A phenylalanine on a helix of the target, a bacterial DUF1844 domain-containing protein, is the landmark of this binding site. The starting design, an 88-residue minibinder, gathers side chains from two helices and a loop around its ring.

The target sequence is: MEKTDFVELLHFLYILCWQALGKVPNPVSGKPEKNLQFAKRLIDILETLEVKTKGNLEEDEKTMLEDTLRDLRLNYVDEMSKEQSSDSSNNPESEQSQSKDEQGQTDNKNSDNS

The starting binder is: SEFRTALKALGKILVEIFGEMKDENGNPIVTESQFANAFYELYLFLKSLMQRAGYKISDKEALKILKEELKEIVKEFKEKVAEVKAAN

This is the structural model for those sequences.
């Protein structure tokens, strides 16, 4: 098998995972669409591929797969951390709360005749 | 054409694999948009692979096939996701 074919397979899986991490726009939708659950499943697939191909890859192919997994794992952890930080961080938008001025004075004099 | 036939067959496999990806509660996790993007990337991969294998595939014909097959395969993906939801 040519290393080019395997490298193209890796690139296919890598770009899908990269799109799922929200790092690049999706080519059909035109928008980035983050989906960390999907990214995790794609990483799991790549890990399975690493196990199943052990001992059968050319050295360049093996290095490429290892670097791909390292890159995806690091970015996955980074994106997971952002979600946890976003959940626990206060919104930095401070309310410029101003007391509402109620300028009404109620004058209620009901004086009947007199 | 052999390209259309291969693209369709691989697309159906992608429907099964991605349509069955579920979270802990059994809910499907891959969106229609993400599936469509994955099919587009599959198209690029397959075109490159077959062109390097010596198949004569013009870019214009390949793009026409992609547009036609994308409509059909996205419909199949939607049906698969609905089936998975109903089974849960």
């Amino acid at each position: 098998m040519e290393k080019t074919d395997f490298v193209e397979l890796l690139h296919f899986l890598y770009i899908l995972c990269w799109q799922a991490l929200g790092k690049v726009p999706n080519p059909v939708s035109g928008k980035p669409e983050k989906n960390l659950q999907f990214a995790k499943r794609l990483i799991d697939i790549l890990e399975t591929l690493e196990v199943k191909t052990k001992g059968n890859l050319e050295e360049d192919e093996k290095t490429m797969l290892e670097d791909t997994l390292r890159d995806l794992r690091l970015n996955y952890v980074d994106e997971m951390s952002k979600e946890q930080s976003s959940d626990s961080s206060n919104n930095p938008e401070s309310e410029q709360s101003q007391s509402k001025d109620e300028q009404g004075q109620t004058d209620n004099k009901n004086s009947d005749n007199s | 054409s052999e390209f259309r036939t291969a693209l369709k067959a691989l697309g159906k496999i992608l429907v099964e694999i991605f349509g069955e990806m579920k979270d802990e509660n059994g809910n499907p996790i891959v969106t229609e948009s993400q599936f469509a993007n994955a099919f587009y990337e599959l198209y690029l991969f397959l075109k490159s692979l077959m062109q390097r294998a010596g198949y004569k595939i013009s870019d214009k014909e390949a793009l026409k096939i992609l547009k036609e097959e994308l409509k059909e395969i996205v419909k199949e993906f939607k049906e698969k996701v609905a089936e998975v939801k109903a089974a849960n």

Every structure and binding effect here comes from computation, not measurement. Each candidate makes substitutions in the incumbent, the best binder so far. Residues belong to the binder unless marked as the target's.

## Candidate 1

With S to D at position 33 and Q to H at position 34, predicted binding appears greatly diminished. Both original residues hydrogen-bond to target E33, and Q34 also holds target N35 and F38. The variant cannot be placed reliably, perhaps because aspartate repels the target's glutamate and histidine cannot reproduce glutamine's bonds.

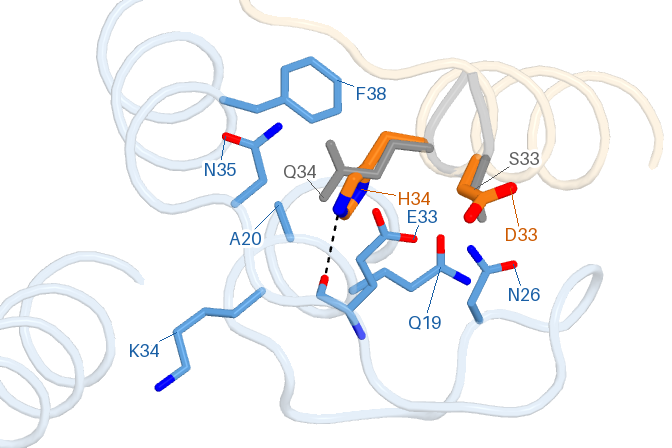
Positions 33 (S to D) and 34 (Q to H), old side chains gray and new orange, with target E33, N35 and F38 in blue. Each close-up shows one of several predicted models, with close polar atoms joined by dashes; the text goes by what most predictions agree on, which may be fewer bonds.

## Candidate 2

Introducing E to Q at position 41 and S to K at position 48 is predicted to raise binding. Q41 still rests against target F12, I15 and L16 but loses a hydrogen bond to target Q19. K48 turns a hydrogen bond with target E8 into a salt bridge. Either that pairing or removing charge from a greasy patch could help. Both substitutions carry forward.

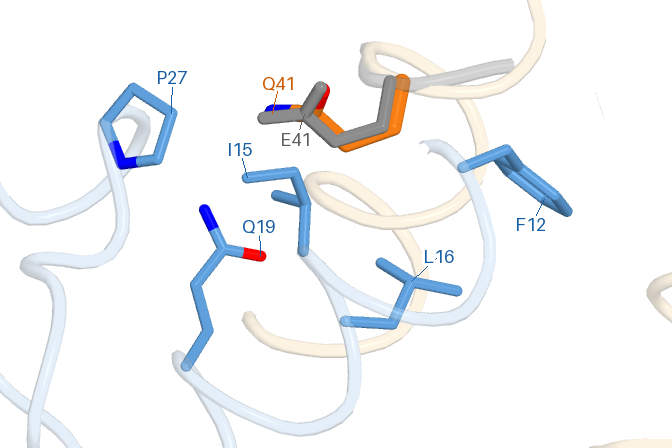
E to Q at position 41, with target F12, I15, L16 and Q19.

## Candidate 3

The computed effect of V to I at position 30 and N to Q at position 37 is negative. I30 still touches target F38, and Q37 keeps the incumbent's hydrogen bond to target Q19. However, Q34 slips off target F38, suggesting that the larger side chains disturb their neighbor.

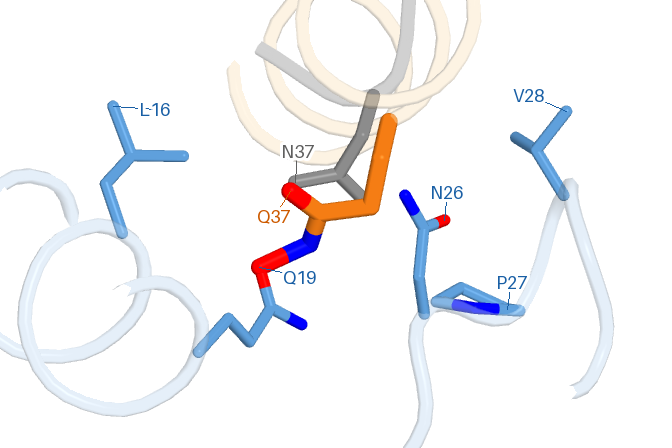
N to Q at position 37, with target Q19, N26 and P27.

## Candidate 4

Once D to F at position 23 and Q to L at position 41 are made, the binder is expected to grip far more loosely than the incumbent. F23 gains contact with target Q37, and L41 covers the same patch as glutamine. These contacts do not explain the drop.

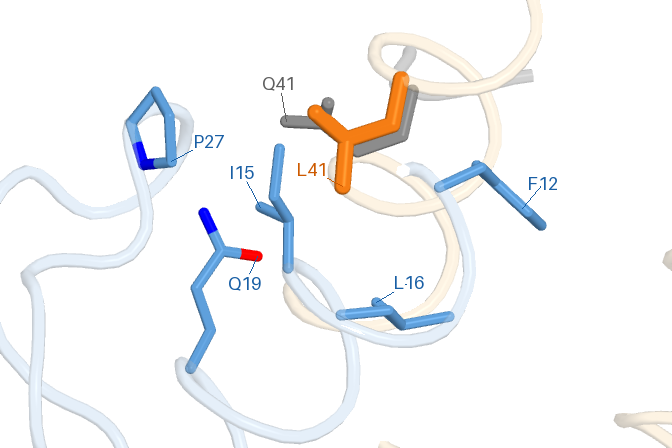
Q to L at position 41, with target F12, I15 and L16.

## Candidate 5

If you change A to L at position 36 and F to H at position 45, predicted binding goes down sharply. L36 stays against target V28. H45 keeps target F12, adds target H11 and hydrogen-bonds to target E8, but loses target L9. A polar ring may cover this partly greasy surface poorly.

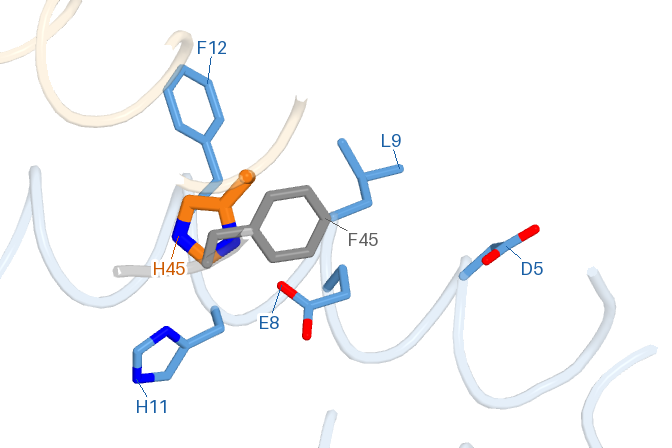
F to H at position 45, with target E8, L9, H11 and F12.

## Candidate 6

In the variant with K to E at position 22 and N to Q at position 37, modelled binding is weaker than the incumbent's. E22 gains a backbone hydrogen bond with target R41 and Q37 keeps its partners, so the cause is unclear. Q37 also featured in candidate 3, making it a suspect.

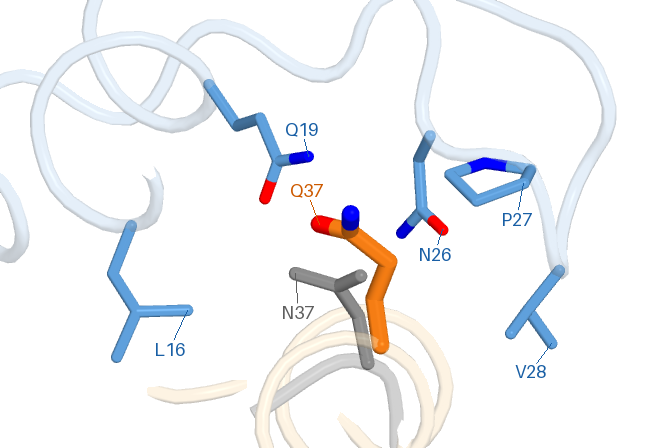
N to Q at position 37, with target Q19, N26 and P27.

## Candidate 7

In the presence of Q to L at position 41 and K to S at position 48, computed binding appears diminished. L41 retains glutamine's contacts, but the salt bridge to target E8 disappears and F18 leaves target L42. Either loss could contribute.

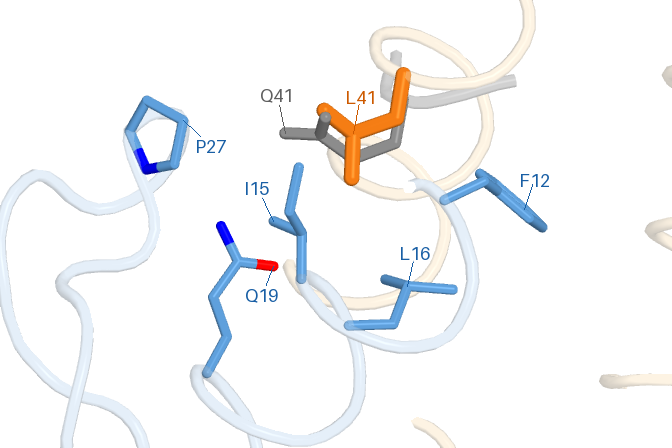
Q to L at position 41, with target F12, I15 and L16.

## Candidate 8

Introducing E to K at position 2 and A to D at position 36 is expected to raise binding. Neither new residue holds a steady target contact. The binder shifts, with positions 36 and 37 releasing target V28 and P27 respectively, while R52 gains a hydrogen bond to the backbone of target T4. The benefit may therefore be indirect. This becomes the incumbent.

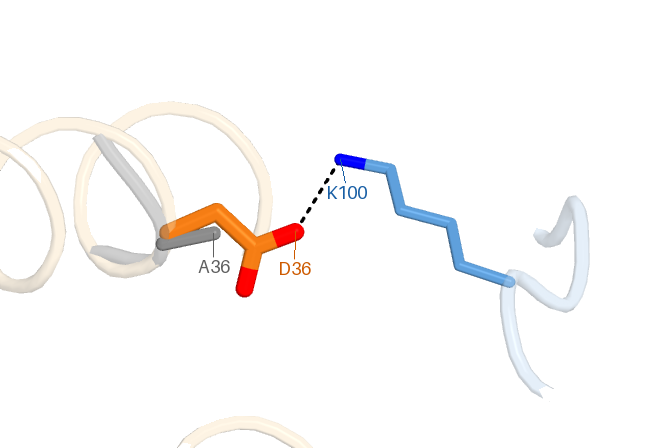
A to D at position 36, with target K100 and the old binder laid onto the new pose.

## Candidate 9

The predicted effect of A to V at position 38 and V to K at position 74 is positive. Alanine touches only target L16, while valine also reaches target F38. K74 has no lasting contact, so better filling at position 38 is the likelier cause, although F18 loses target L16 and L42 loosens from target F12. Both substitutions are kept.

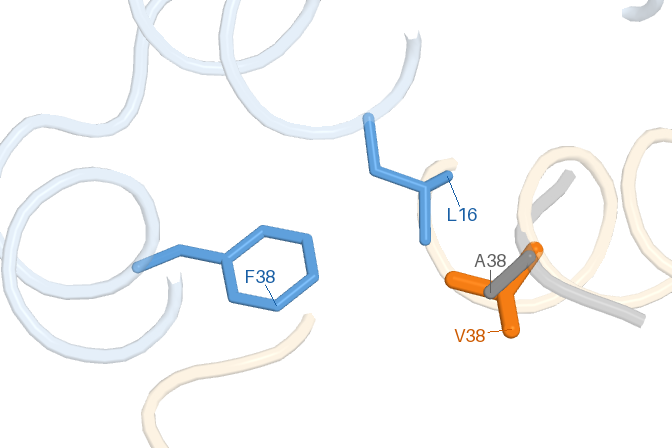
A to V at position 38, with target L16 and F38.

## Candidate 10

Once I to N at position 29 and Q to W at position 41 are made, the modelled grip is far looser than the incumbent's. No dependable pose emerges. Asparagine may forfeit isoleucine's packing against target Q37 and F38, and tryptophan may crowd the patch around target I15.

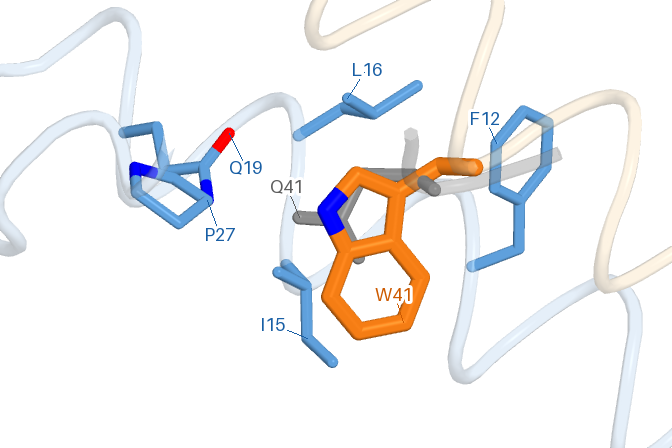
Q to W at position 41, with target F12, I15 and L16.

## Candidate 11

If you change D to L at position 36 and V to Y at position 38, predicted binding falls steeply. In the incumbent, D36 now touches target V28, and V38 nestles against target L16 and F38. The variant's placement is uncertain, plausibly because tyrosine outgrows valine's space.

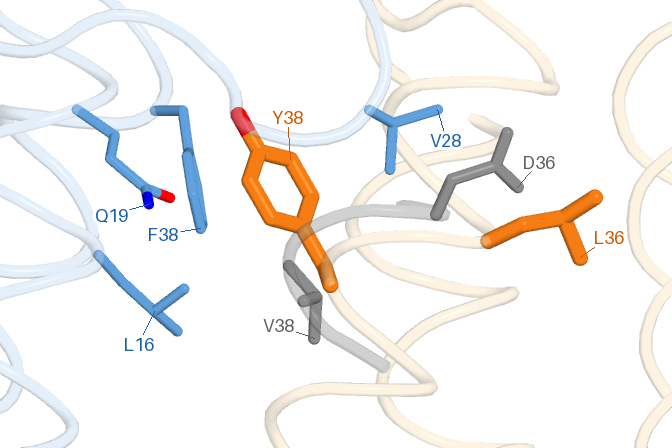
Positions 36 (D to L) and 38 (V to Y), with target L16, V28 and F38.

## Candidate 12

In the variant with F to L at position 18 and I to W at position 29, computed binding is much weaker. L18 loses target L42, and W29 trades target F38 for target R41. M21 and Q34 also leave target F38, so uncovering that ring probably outweighs contacts gained elsewhere.

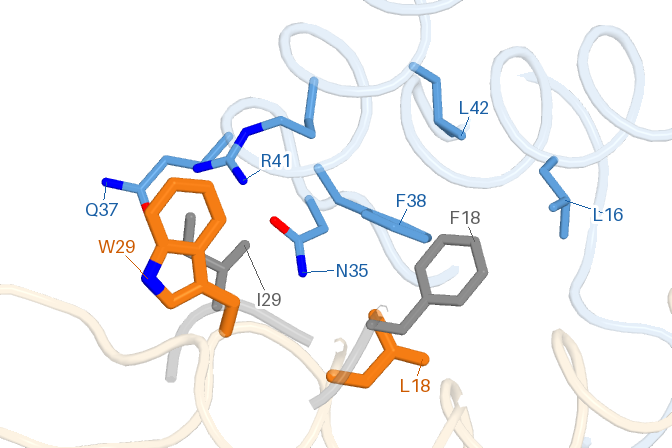
Positions 18 (F to L) and 29 (I to W), with target F38, R41 and L42.

## Candidate 13

With L to I at position 42 and R to Y at position 52, predicted binding appears diminished. I42 gains contact with target F12 as F45 loses it. Tyrosine only grazes the target, giving up arginine's salt bridge to target D5 and hydrogen bond to the backbone of target K3, a likely cost.

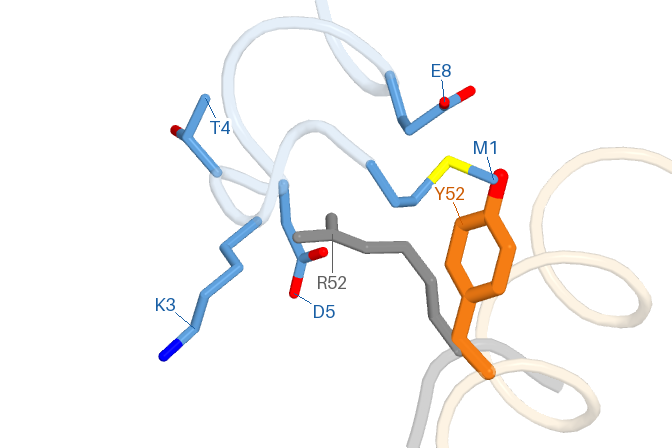
R to Y at position 52, with target K3, T4 and D5.

## Candidate 14

Introducing V to D at position 38 and L to D at position 42 is predicted to lower binding greatly. The original side chains face target L16, F38 and F12. No convincing complex forms, probably because these nonpolar residues cannot compensate for stripping water from two charges.

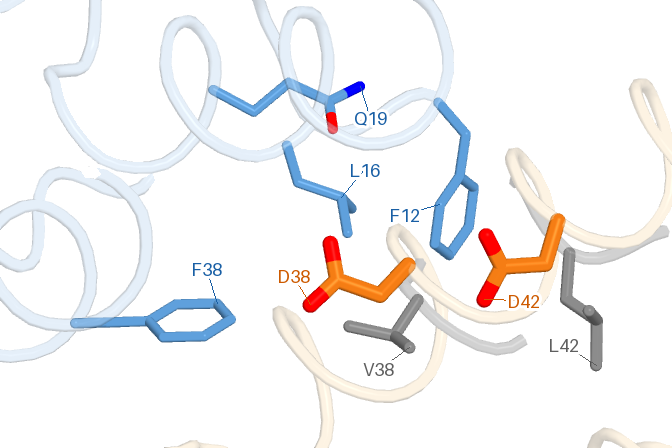
Positions 38 (V to D) and 42 (L to D), laid onto the earlier pose, with target F12, L16 and F38.

## Candidate 15

The modelled effect of L to W at position 49 and R to K at position 52 is negative. Leucine lies against target D5 and E8, whereas tryptophan merely brushes the former. K52 keeps none of arginine's steady contacts, hinting that positive charge alone is insufficient.

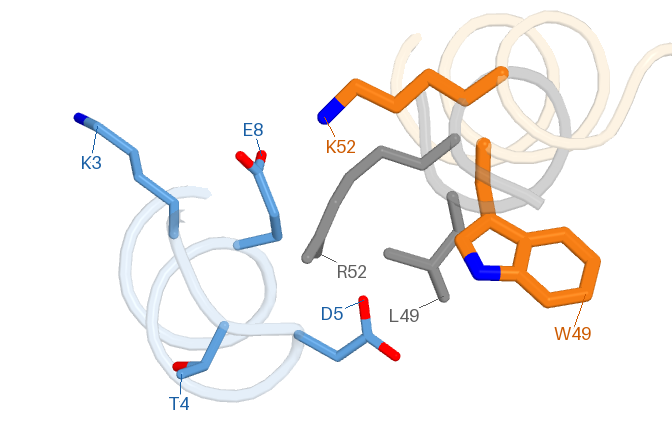
Positions 49 (L to W) and 52 (R to K), with target K3, D5 and E8.

## Candidate 16

Once Q to D at position 41 and K to S at position 48 are made, the binder is expected to grip more loosely. The new residues hydrogen-bond to target Q19 and E8 respectively, but D41 misses target I15, S33 releases target N26, and Q34 leaves target F38. A short, charged side chain may suit the greasy patch poorly.

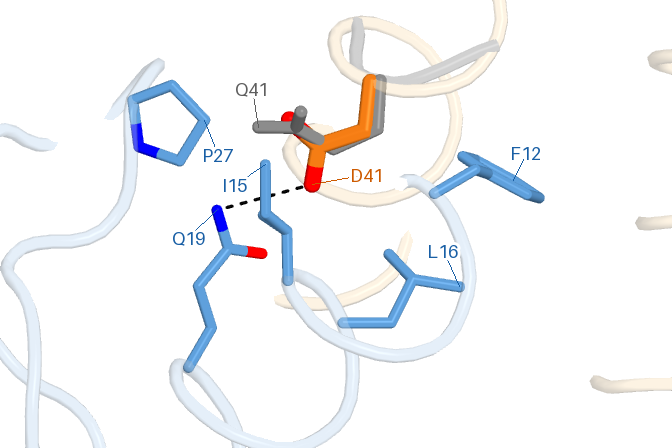
Q to D at position 41, with target F12, I15, L16 and Q19.

## Candidate 17

If you change L to F at position 42 and F to K at position 45, computed binding drops sharply. F42 meets target F12, while K45 swaps packing against target L9 and F12 for polar bonds to target E8 and H11. That looks like a poor trade, especially as Q41 loses target I15 and R52 loses its salt bridge.

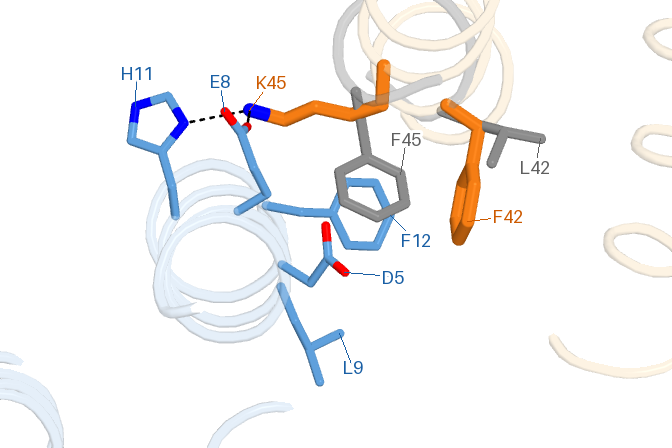
Positions 42 (L to F) and 45 (F to K), with target E8, L9, H11 and F12.

## Candidate 18

In the variant with L to I at position 42 and R to L at position 52, predicted binding is weaker. I42 again meets target F12. L52 still touches target T4, but the bonds to target K3 and D5 are gone, which may explain the decline.

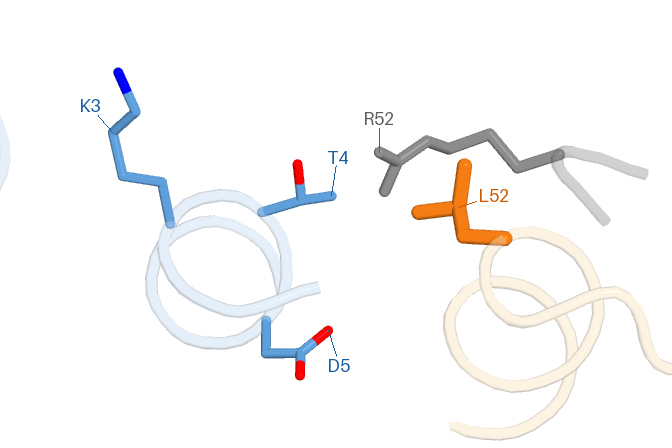
R to L at position 52, with target K3, T4 and D5.

## Candidate 19

With N to H at position 37 and V to F at position 38, modelled binding appears greatly diminished. The binder finds no trustworthy pose. Histidine may disrupt asparagine's hydrogen bond to target Q19, and phenylalanine, like tyrosine earlier, may be too bulky beside target L16.

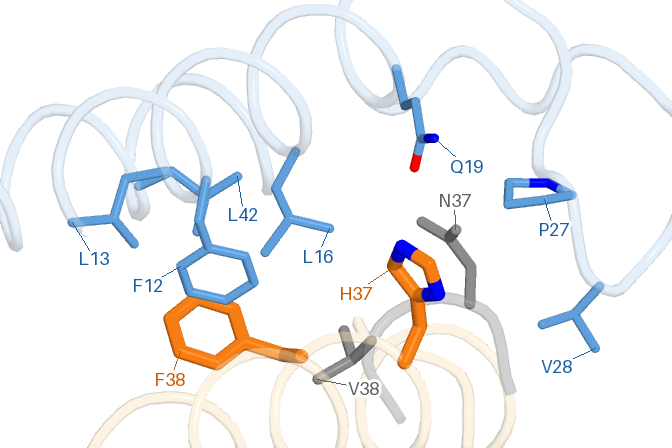
Positions 37 (N to H) and 38 (V to F), with target F12, L16 and Q19.

## What the target wants

The best design is candidate 9, which includes the substitutions from candidates 2 and 8 and is predicted to bind far better than the start.

Its sequence is: SKFRTALKALGKILVEIFGEMKDENGNPIVTESQFDNVFYQLYLFLKKLMQRAGYKISDKEALKILKEELKEIKKEFKEKVAEVKAAN

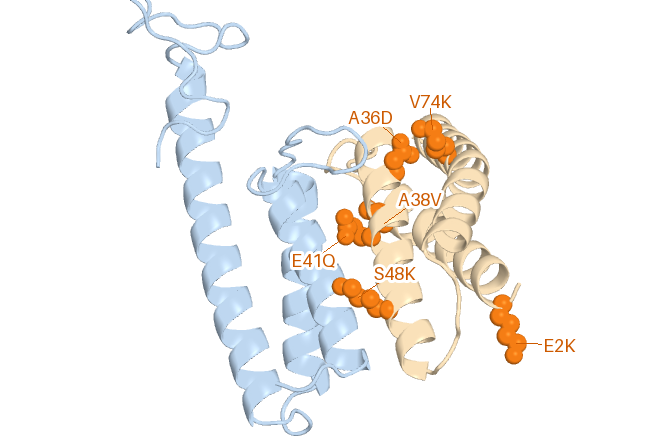
The final complex, with the target pale blue, the binder pale orange and side chains that differ from the start as orange spheres.

Substitutions come in pairs throughout, so preferences at single positions remain inferences. The predictions favor a snug nonpolar cover for target F38, built from F18, M21, I29, V30 and a compact valine at position 38. Along the binder's second helix, they favor neutral Q41 against target F12, I15 and L16, and aromatic F45 against target L9 and F12.

Around that core, they favor hydrogen bonds from S33, Q34 and N37 to target N26, E33, N35 and Q19, plus an arginine at position 52 to pair with target D5. K48 is less certain, since its salt bridge fades in the final design.

The changes that accompany weaker predicted binding, and so seem best avoided, are aromatic rings or aspartate at position 38, leucine, tryptophan or an acid at 41, polar replacements at 45, larger residues at 37, and giving up I29 or R52.